# Side-chain swaps in a minibinder against a 4'-phosphopantetheinyl transferase domain

The target was a 4'-phosphopantetheinyl transferase domain-containing protein from a Solirubrobacterales bacterium.

Target sequence: MVVSALAVNTDAEGAPQVILLDARANGLDQADLRACARTQGPPSASHVARSYRHPFGLVAWHSEPVGVDIERIERFNAAFAESICTPSERVALGRPAAPDAHIASLWSSKEALAKALGDALRYDPRRLESPMRWPGGAAGPWRAARLPVPAGHTAWVCWRSTRRQGES

Starting binder sequence: MDEAERSEILIVLIDILLALARSGDPRKLEEAAETIVKEYGDNLLEFIARKLFRYFKDNDDDSGSEMAALLVRYVYKRR

This is the structural model for those sequences.
Amino acid sequence: MVVSALAVNTDAEGAPQVILLDARANGLDQADLRACARTQGPPSASHVARSYRHPFGLVAWHSEPVGVDIERIERFNAAFAESICTPSERVALGRPAAPDAHIASLWSSKEALAKALGDALRYDPRRLESPMRWPGGAAGPWRAARLPVPAGHTAWVCWRSTRRQGES
Amino acid sequence: MDEAERSEILIVLIDILLALARSGDPRKLEEAAETIVKEYGDNLLEFIARKLFRYFKDNDDDSGSEMAALLVRYVYKRR
Repeated sequence: MVVSALAVNTDAEGAPQVILLDARANGLDQADLRACARTQGPPSASHVARSYRHPFGLVAWHSEPVGVDIERIERFNAAFAESICTPSERVALGRPAAPDAHIASLWSSKEALAKALGDALRYDPRRLESPMRWPGGAAGPWRAARLPVPAGHTAWVCWRSTRRQGES
Repeated sequence: MDEAERSEILIVLIDILLALARSGDPRKLEEAAETIVKEYGDNLLEFIARKLFRYFKDNDDDSGSEMAALLVRYVYKRR
């Protein structure tokens, strides 16, 4: 039995190809996800990004920098939620109808952007605006989109536009 | 403390905990975690612990993931 793989691309022009890996069937584990992920996409892809949250994984590839992230929607305490927000994002925290999903989406979108920028680990989320707030899913040369993933999870892809001037 | 100083501290702490997680010494990792909680609070440690866990998972580093899981467990024990 193998991990299933499904395209979950966005409609945006020039967007990366993204595959959702699903290990729910047959009790497959993290190692099975990783093994499957390594077989996805062309071996010569210029940029590849991966993210895992068992039982799911994402693989994205693109001709320009790309980042992808999947997160489980968990209960976050309010102090932690505030610690990952810019000042303006903190102001908005009291308004979402589904605050846990909003926090997960905020986090996932920042993780995807950080990966696309080339520093997935060394960034300060309090100083990085979430791509979910970008008008039209764009900021300068960067693009972002929410990915369709199974319930209980949220996911984002971010990539650099192939245009030299970028869109504003 | 200004935003730049706060960010610089975060980056330094990430580097310290990353190095300790890679060293595989759970006692030193826990000691560093305790110091961070004392100096900066639970929430900063929680952020770093979650980041490292995902980072190691995404980079196929099982031993790093196990060490980062100790940090995550440390954070939740305090709750």

Every structure described here, and every gain, loss or tie in binding, was a computational estimate rather than a measurement.

## Helix 3, its adjoining loop and the tip of helix 1

When Tyr55Lys and Asp60Glu were made together in the binder, predicted binding went down sharply. Tyr55, in helix 3, had rested against the target's Leu121, while Asp60, in the following loop, had formed salt bridges with the target's Arg34 and Arg38. The mutant could not be placed reliably on the target. Putting a charge beside a leucine may have been costly, but the two swaps could not be judged separately.

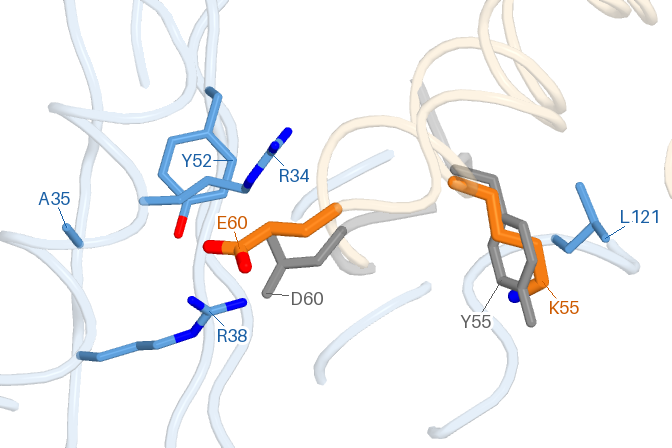
Tyr55Lys and Asp60Glu laid onto the parent's pose near target Arg34, Arg38 and Leu121, with old side chains in gray, new ones in orange and target residues in blue. The close-ups each come from a single predicted structure, whose polar contacts are dashed; a bond that most other predictions lack is treated as absent in the text.

The Ala4Asp and Asn43Gly mutant was predicted to perform better than the parent sequence. In helix 1, Ala4 had only grazed the target's Arg127, whereas aspartate formed a salt bridge with it. In helix 3, Asn43 had lain against the target's Ala79, and glycine instead made a backbone hydrogen bond to the target's Ser83. The binder's Glu3 and Glu46 also gained hydrogen bonds, to target Arg127 and Asn77 respectively. Either swap might have supplied the benefit, and both were carried forward in the new parent sequence.

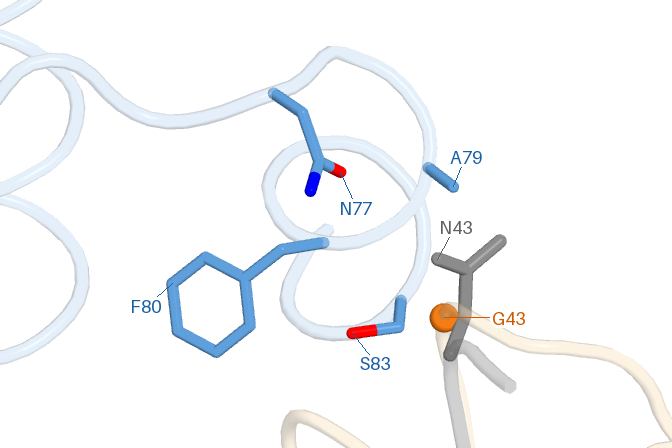
Asn43Gly beside target Asn77, Ala79, Phe80 and Ser83.

Following Lys51Phe, computed affinity decreased greatly relative to the parent sequence. This helix 3 lysine had packed against the target's Leu121 and Tyr123, paired with its Glu111 and donated a hydrogen bond to the backbone of its Ala120. A phenyl ring offers neither a charge nor a donor, which probably explained why no dependable bound arrangement emerged.

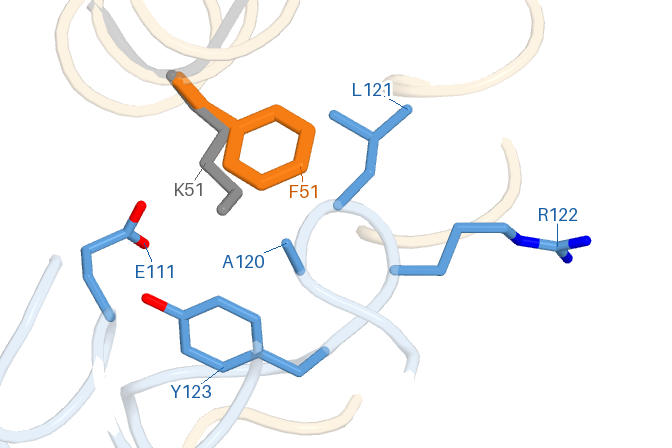
Lys51Phe laid onto the parent's pose among target Glu111, Ala120, Leu121 and Tyr123.

## Binder position 6 and the length of helix 3

The Arg6Trp mutant looked like a much weaker binder than the parent sequence in the predictions. Arg6, in helix 1, had packed against the target's Arg126 and made a backbone hydrogen bond to it, despite their like charges. Tryptophan kept only the packing, and the binder's Glu3 lost its hydrogen bond to target Arg127. The rigid ring may have unsettled this end of the helix.

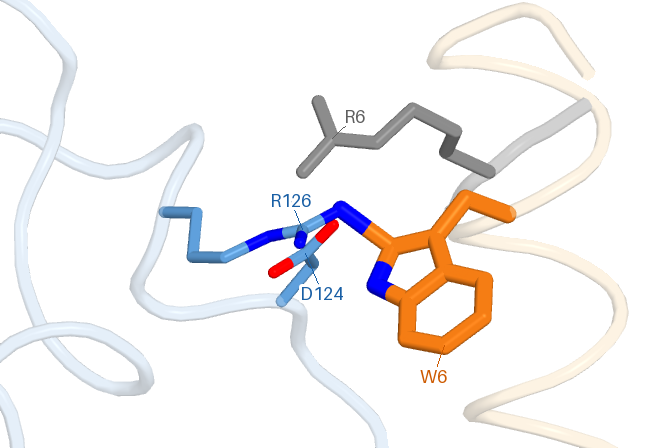
Arg6Trp next to target Asp124 and Arg126.

With Leu52His in helix 3, modelled binding fell steeply. Both side chains made only glancing contact with the target's Leu121, so the contacts did not explain the loss. One possibility was that the more polar histidine disturbed the binder's own packing.

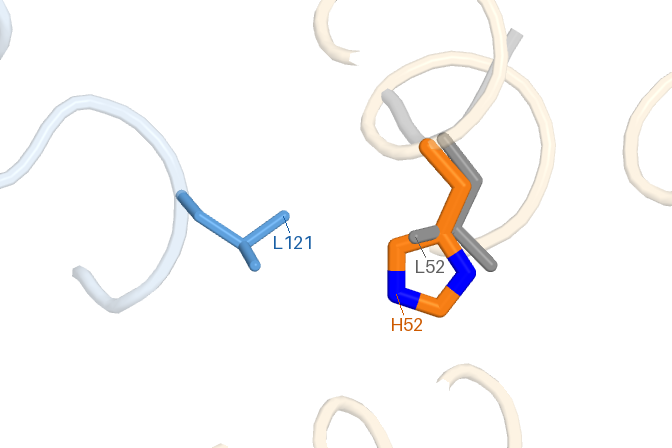
Leu52His near target Leu121.

A mutant combining Arg6Trp with Tyr55His was expected to perform far worse than the parent sequence. Tryptophan again gave up the backbone hydrogen bond to target Arg126, while histidine still lay against target Leu121, as tyrosine had. The binder's Glu3 and Ile11 lost their hold on target Arg127 and Tyr123, and new hydrogen bonds from the binder's Tyr76 and Arg79 did not compensate. Since Arg6Trp alone had been so damaging, little could be inferred about the histidine.

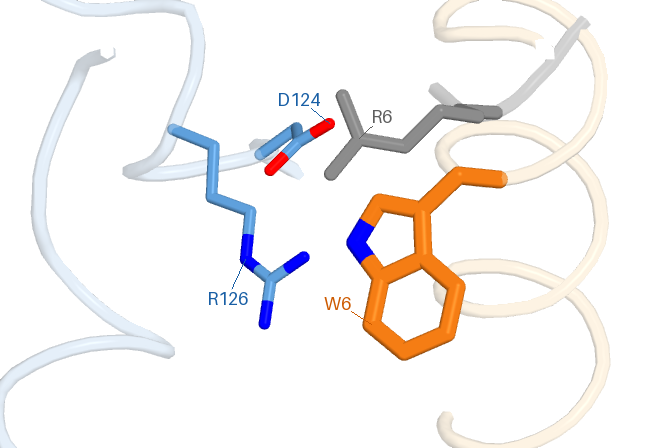
Arg6Trp, in the double mutant, beside target Asp124 and Arg126.

After Lys51Arg, predicted affinity was maintained at about the level of the parent sequence. Arginine gave up lysine's links to the target's Glu111 and Ala120, but hydrogen-bonded to the backbone of its Leu121 and Tyr123 and packed against its Trp107 and Pro125. Taken with the phenylalanine result, this suggested that the site needed a long, positive hydrogen-bond donor more than one particular salt bridge. The parent kept its lysine.

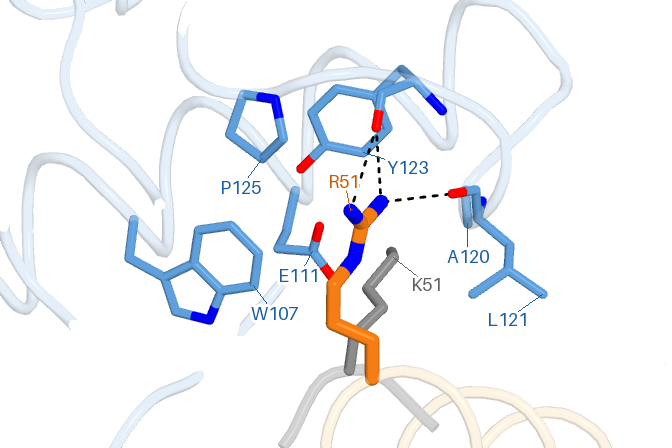
Lys51Arg among target Trp107, Glu111, Ala120, Leu121, Tyr123 and Pro125.

The Gly43Ile and Leu52Ala mutant appeared, by computation, to be a far poorer binder than the parent sequence, and it had no trustworthy docked structure. Gly43 had hydrogen-bonded to target Ser83, and Leu52 had brushed target Leu121. Isoleucine might have crowded the first site, or alanine might have left a cavity in the binder at the second, but the paired swaps could not distinguish these explanations.

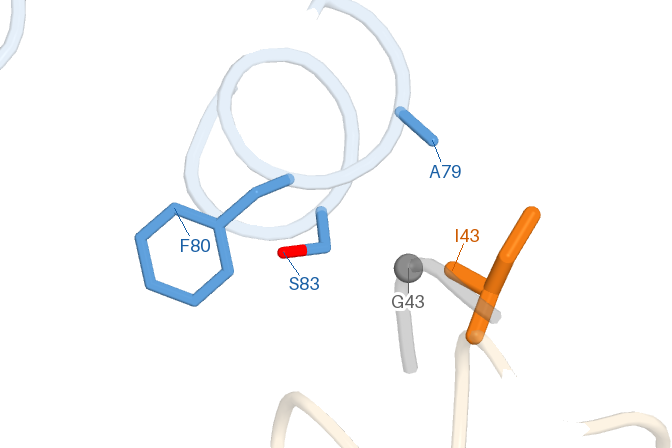
Gly43Ile at target Ala79, Phe80 and Ser83.

When Arg6Lys and Lys57Arg were introduced together, predicted binding stayed roughly where it was. Unlike tryptophan, Lys6 preserved the backbone hydrogen bond to target Arg126. In helix 3, Lys57 had only skimmed the target's Gln30 and Arg34, whereas arginine packed against its Gln30 and Tyr52, and the binder's Arg54 lost a hydrogen bond to the backbone of that tyrosine. Both swaps conserved charge and flexibility, which probably made them tolerable, but neither was retained.

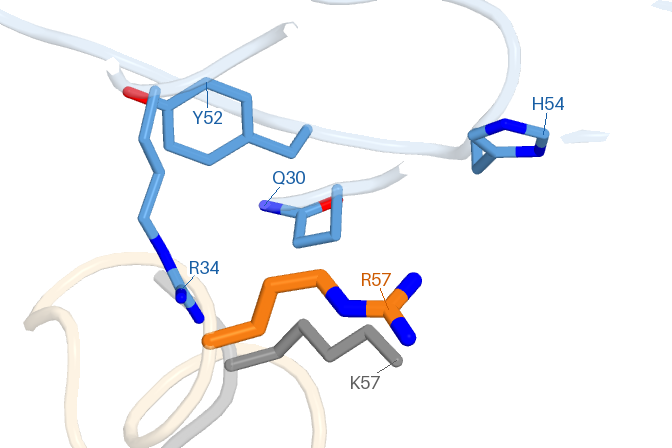
Lys57Arg near target Gln30, Arg34 and Tyr52.

## The face of helix 1 and the arginine-facing acids

The Asp4Glu and Asp15Asn mutant performed worse than the parent sequence in the modelling. These helix 1 aspartates had formed salt bridges with the target's Arg127 and Arg122, respectively. The longer Glu4 scarcely reached its partner, and the uncharged Asn15 merely brushed target Leu121. The binder's Ile11 and Ile14 also lost their packing on target Tyr123 and Leu121. The salt bridges seemed to help seat the helix, although their separate contributions remained unknown.

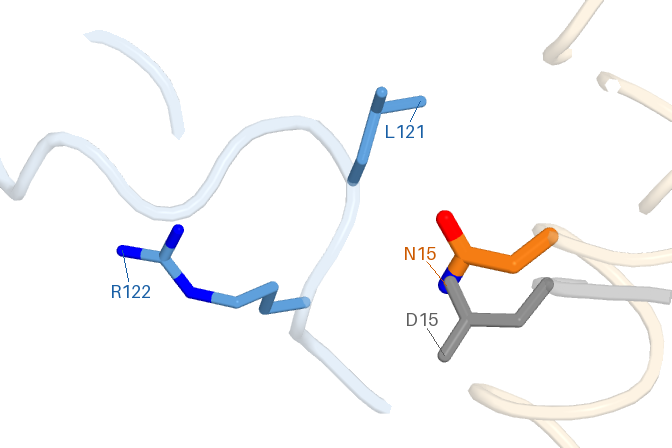
Asp15Asn beside target Leu121 and Arg122.

Following Leu10Tyr and Arg50Ile, computed affinity dropped far below that of the parent sequence. In helix 1, tyrosine kept leucine's packing on the target's Asp124 and extended it to Pro125. In helix 3, Arg50 had paired with the target's Glu74 and lain against its Phe80 and Trp107, whereas the shorter, uncharged isoleucine made no lasting contact. The binder's Ser7, Gly43 and Glu46 lost hydrogen bonds as well. Removing the arginine was a plausible cause, but the tyrosine could not be excluded.

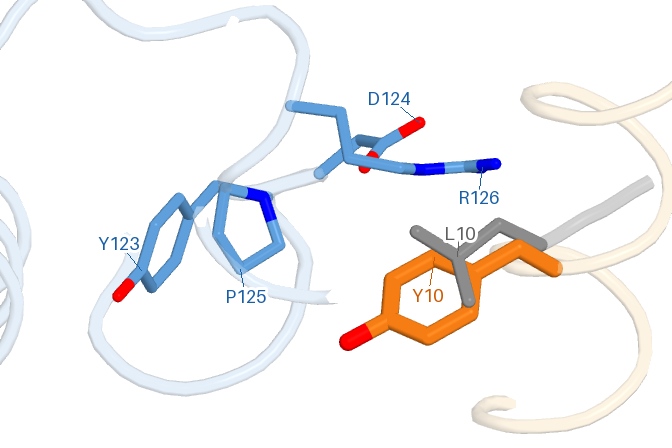
Leu10Tyr against target Tyr123, Asp124, Pro125 and Arg126.

The Asp60Ala mutant looked like neither a better nor a worse binder than the parent sequence in the predictions. Alanine still touched the target's Arg34, but the salt bridges from this loop position to target Arg34 and Arg38 were gone. Such pairs can be worth little when water competes for the charges, and the binder's Asp62 may have sufficed as a partner for Arg34. The swap was not carried forward.

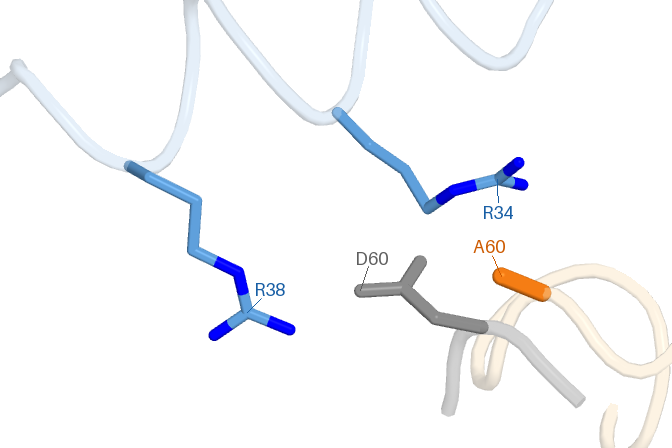
Asp60Ala facing target Arg34 and Arg38.

With Leu10Ile alone, modelled binding went down. Isoleucine packed against target Asp124 just as leucine had, but the binder's Arg6 lost its backbone hydrogen bond to target Arg126, and its Ile11 came away from target Tyr123. Isoleucine branches closer to the backbone than leucine, and that difference in shape may have shifted helix 1.

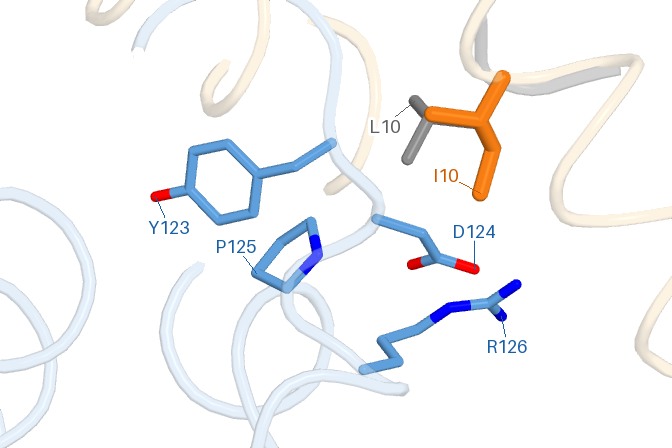
Leu10Ile beside target Tyr123, Asp124, Pro125 and Arg126.

## The surfaces around target Phe80 and Asp124

The Gly43Thr mutant was predicted to perform on a par with the parent sequence. Threonine lost glycine's backbone hydrogen bond to the target's Ser83 and only lightly touched Ala79, Phe80 and Ser83 on that chain. Neither the bond nor glycine itself therefore seemed essential. Because threonine also branches near the backbone, branching alone was unlikely to explain the earlier mutant containing Gly43Ile. Glycine stayed in the parent.

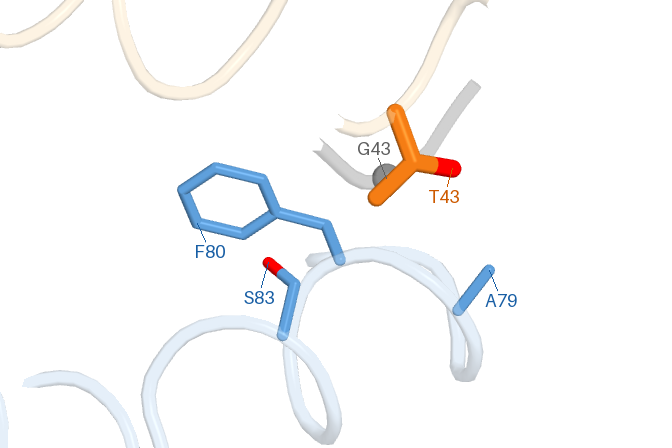
Gly43Thr near target Ala79, Phe80 and Ser83.

After Ser7Val, predicted affinity decreased markedly. Ser7, in helix 1, had hydrogen-bonded to both Asp124 and Arg127 of the target, since a hydroxyl can act as donor and acceptor. Valine packed against these charged residues but could bond to neither, and the binder's Glu3, Arg6 and Ile11 lost contacts too. The site appeared to reward polar bonding over simple contact.

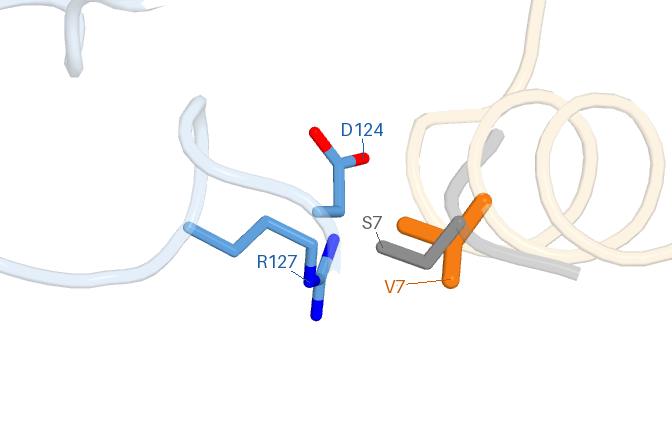
Ser7Val beside target Asp124 and Arg127.

The Ser7Arg mutant looked like a weaker binder than the parent sequence in the models, though the loss was smaller than with valine. Arginine packed against target Asp124 without forming a salt bridge, and it brought a positive charge close to target Arg127. Both serine hydrogen bonds were again missing, which suggested that polarity was not enough without a suitable size and geometry.

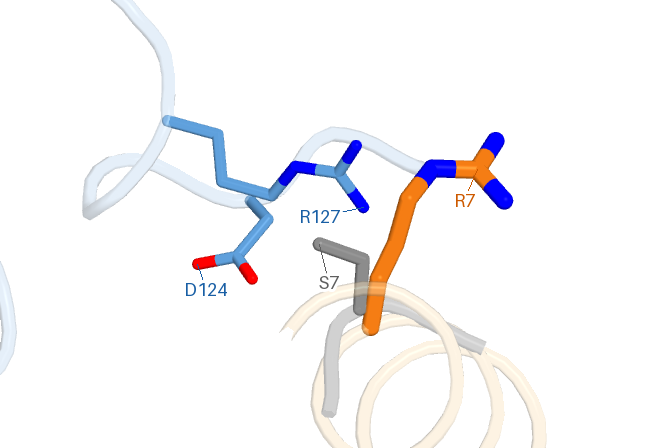
Ser7Arg next to target Asp124 and Arg127.

When Phe47Ala was made in helix 3, predicted binding went up. Phenylalanine had packed against the target's Phe80, Ile84 and Pro125, and alanine kept only the contact with Phe80. One helical turn away, however, the binder's Lys51 moved from target Glu111 and Ala120 to pack on target Pro125 and hydrogen-bond to the backbone of target Leu121 and Tyr123. Removing the ring apparently gave the lysine room to settle there. Arg51 had made similar bonds without a gain, so relief of crowding may also have mattered. This mutant became the parent sequence.

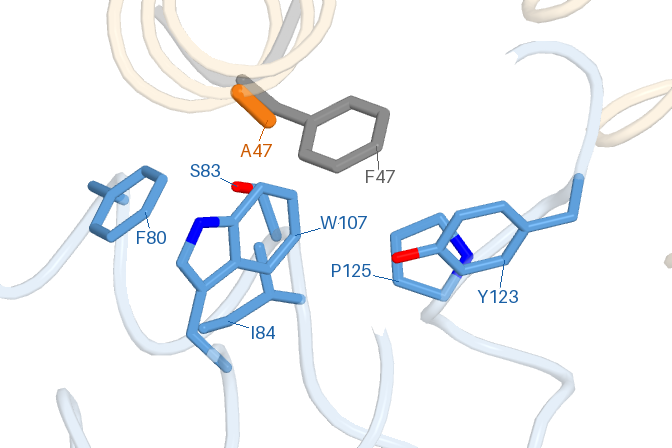
Phe47Ala among target Phe80, Ser83, Ile84, Trp107, Tyr123 and Pro125.

## The interface as a whole

The best design overall carried Ala4Asp, Asn43Gly and Phe47Ala. It was predicted to bind far better than the starting binder, and its interface was modelled with confidence.

Final binder sequence: MDEDERSEILIVLIDILLALARSGDPRKLEEAAETIVKEYGDGLLEAIARKLFRYFKDNDDDSGSEMAALLVRYVYKRR

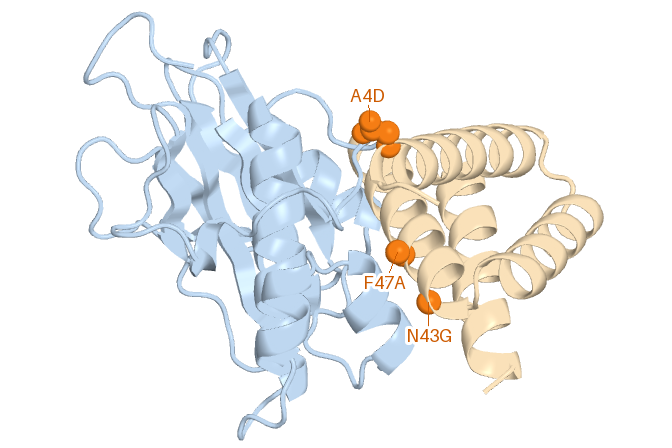
The final complex, with the target in pale blue, the binder in pale orange and the side chains that differ from the start as orange spheres.

The predictions favored a binder that held the target's loop from Ala120 to Arg127 with both helix 1 and helix 3. On helix 1, the clearest preferences were a small hydroxyl side chain at position 7 and leucine over isoleucine at 10. Position 6 accepted flexible arginine or lysine. Aspartates at 4 and 15 complemented target Arg127 and Arg122, although they were changed only alongside other swaps, and Ile11 and Ile14 supplied nonpolar packing.

On helix 3, the predictions favored a long, positive donor at position 51, alanine at 47, leucine at 52, and glycine or threonine at 43. Evidence from paired swaps more tentatively supported Arg50 facing target Glu74 and Tyr55 against target Leu121. The charge at loop position 60 appeared dispensable.

The changes to avoid, according to the models, were tryptophan at binder position 6, valine or arginine at 7, phenylalanine at 51 and histidine at 52. This target appeared to want well-placed hydrogen bonds and charges along its loop more than additional hydrophobic bulk.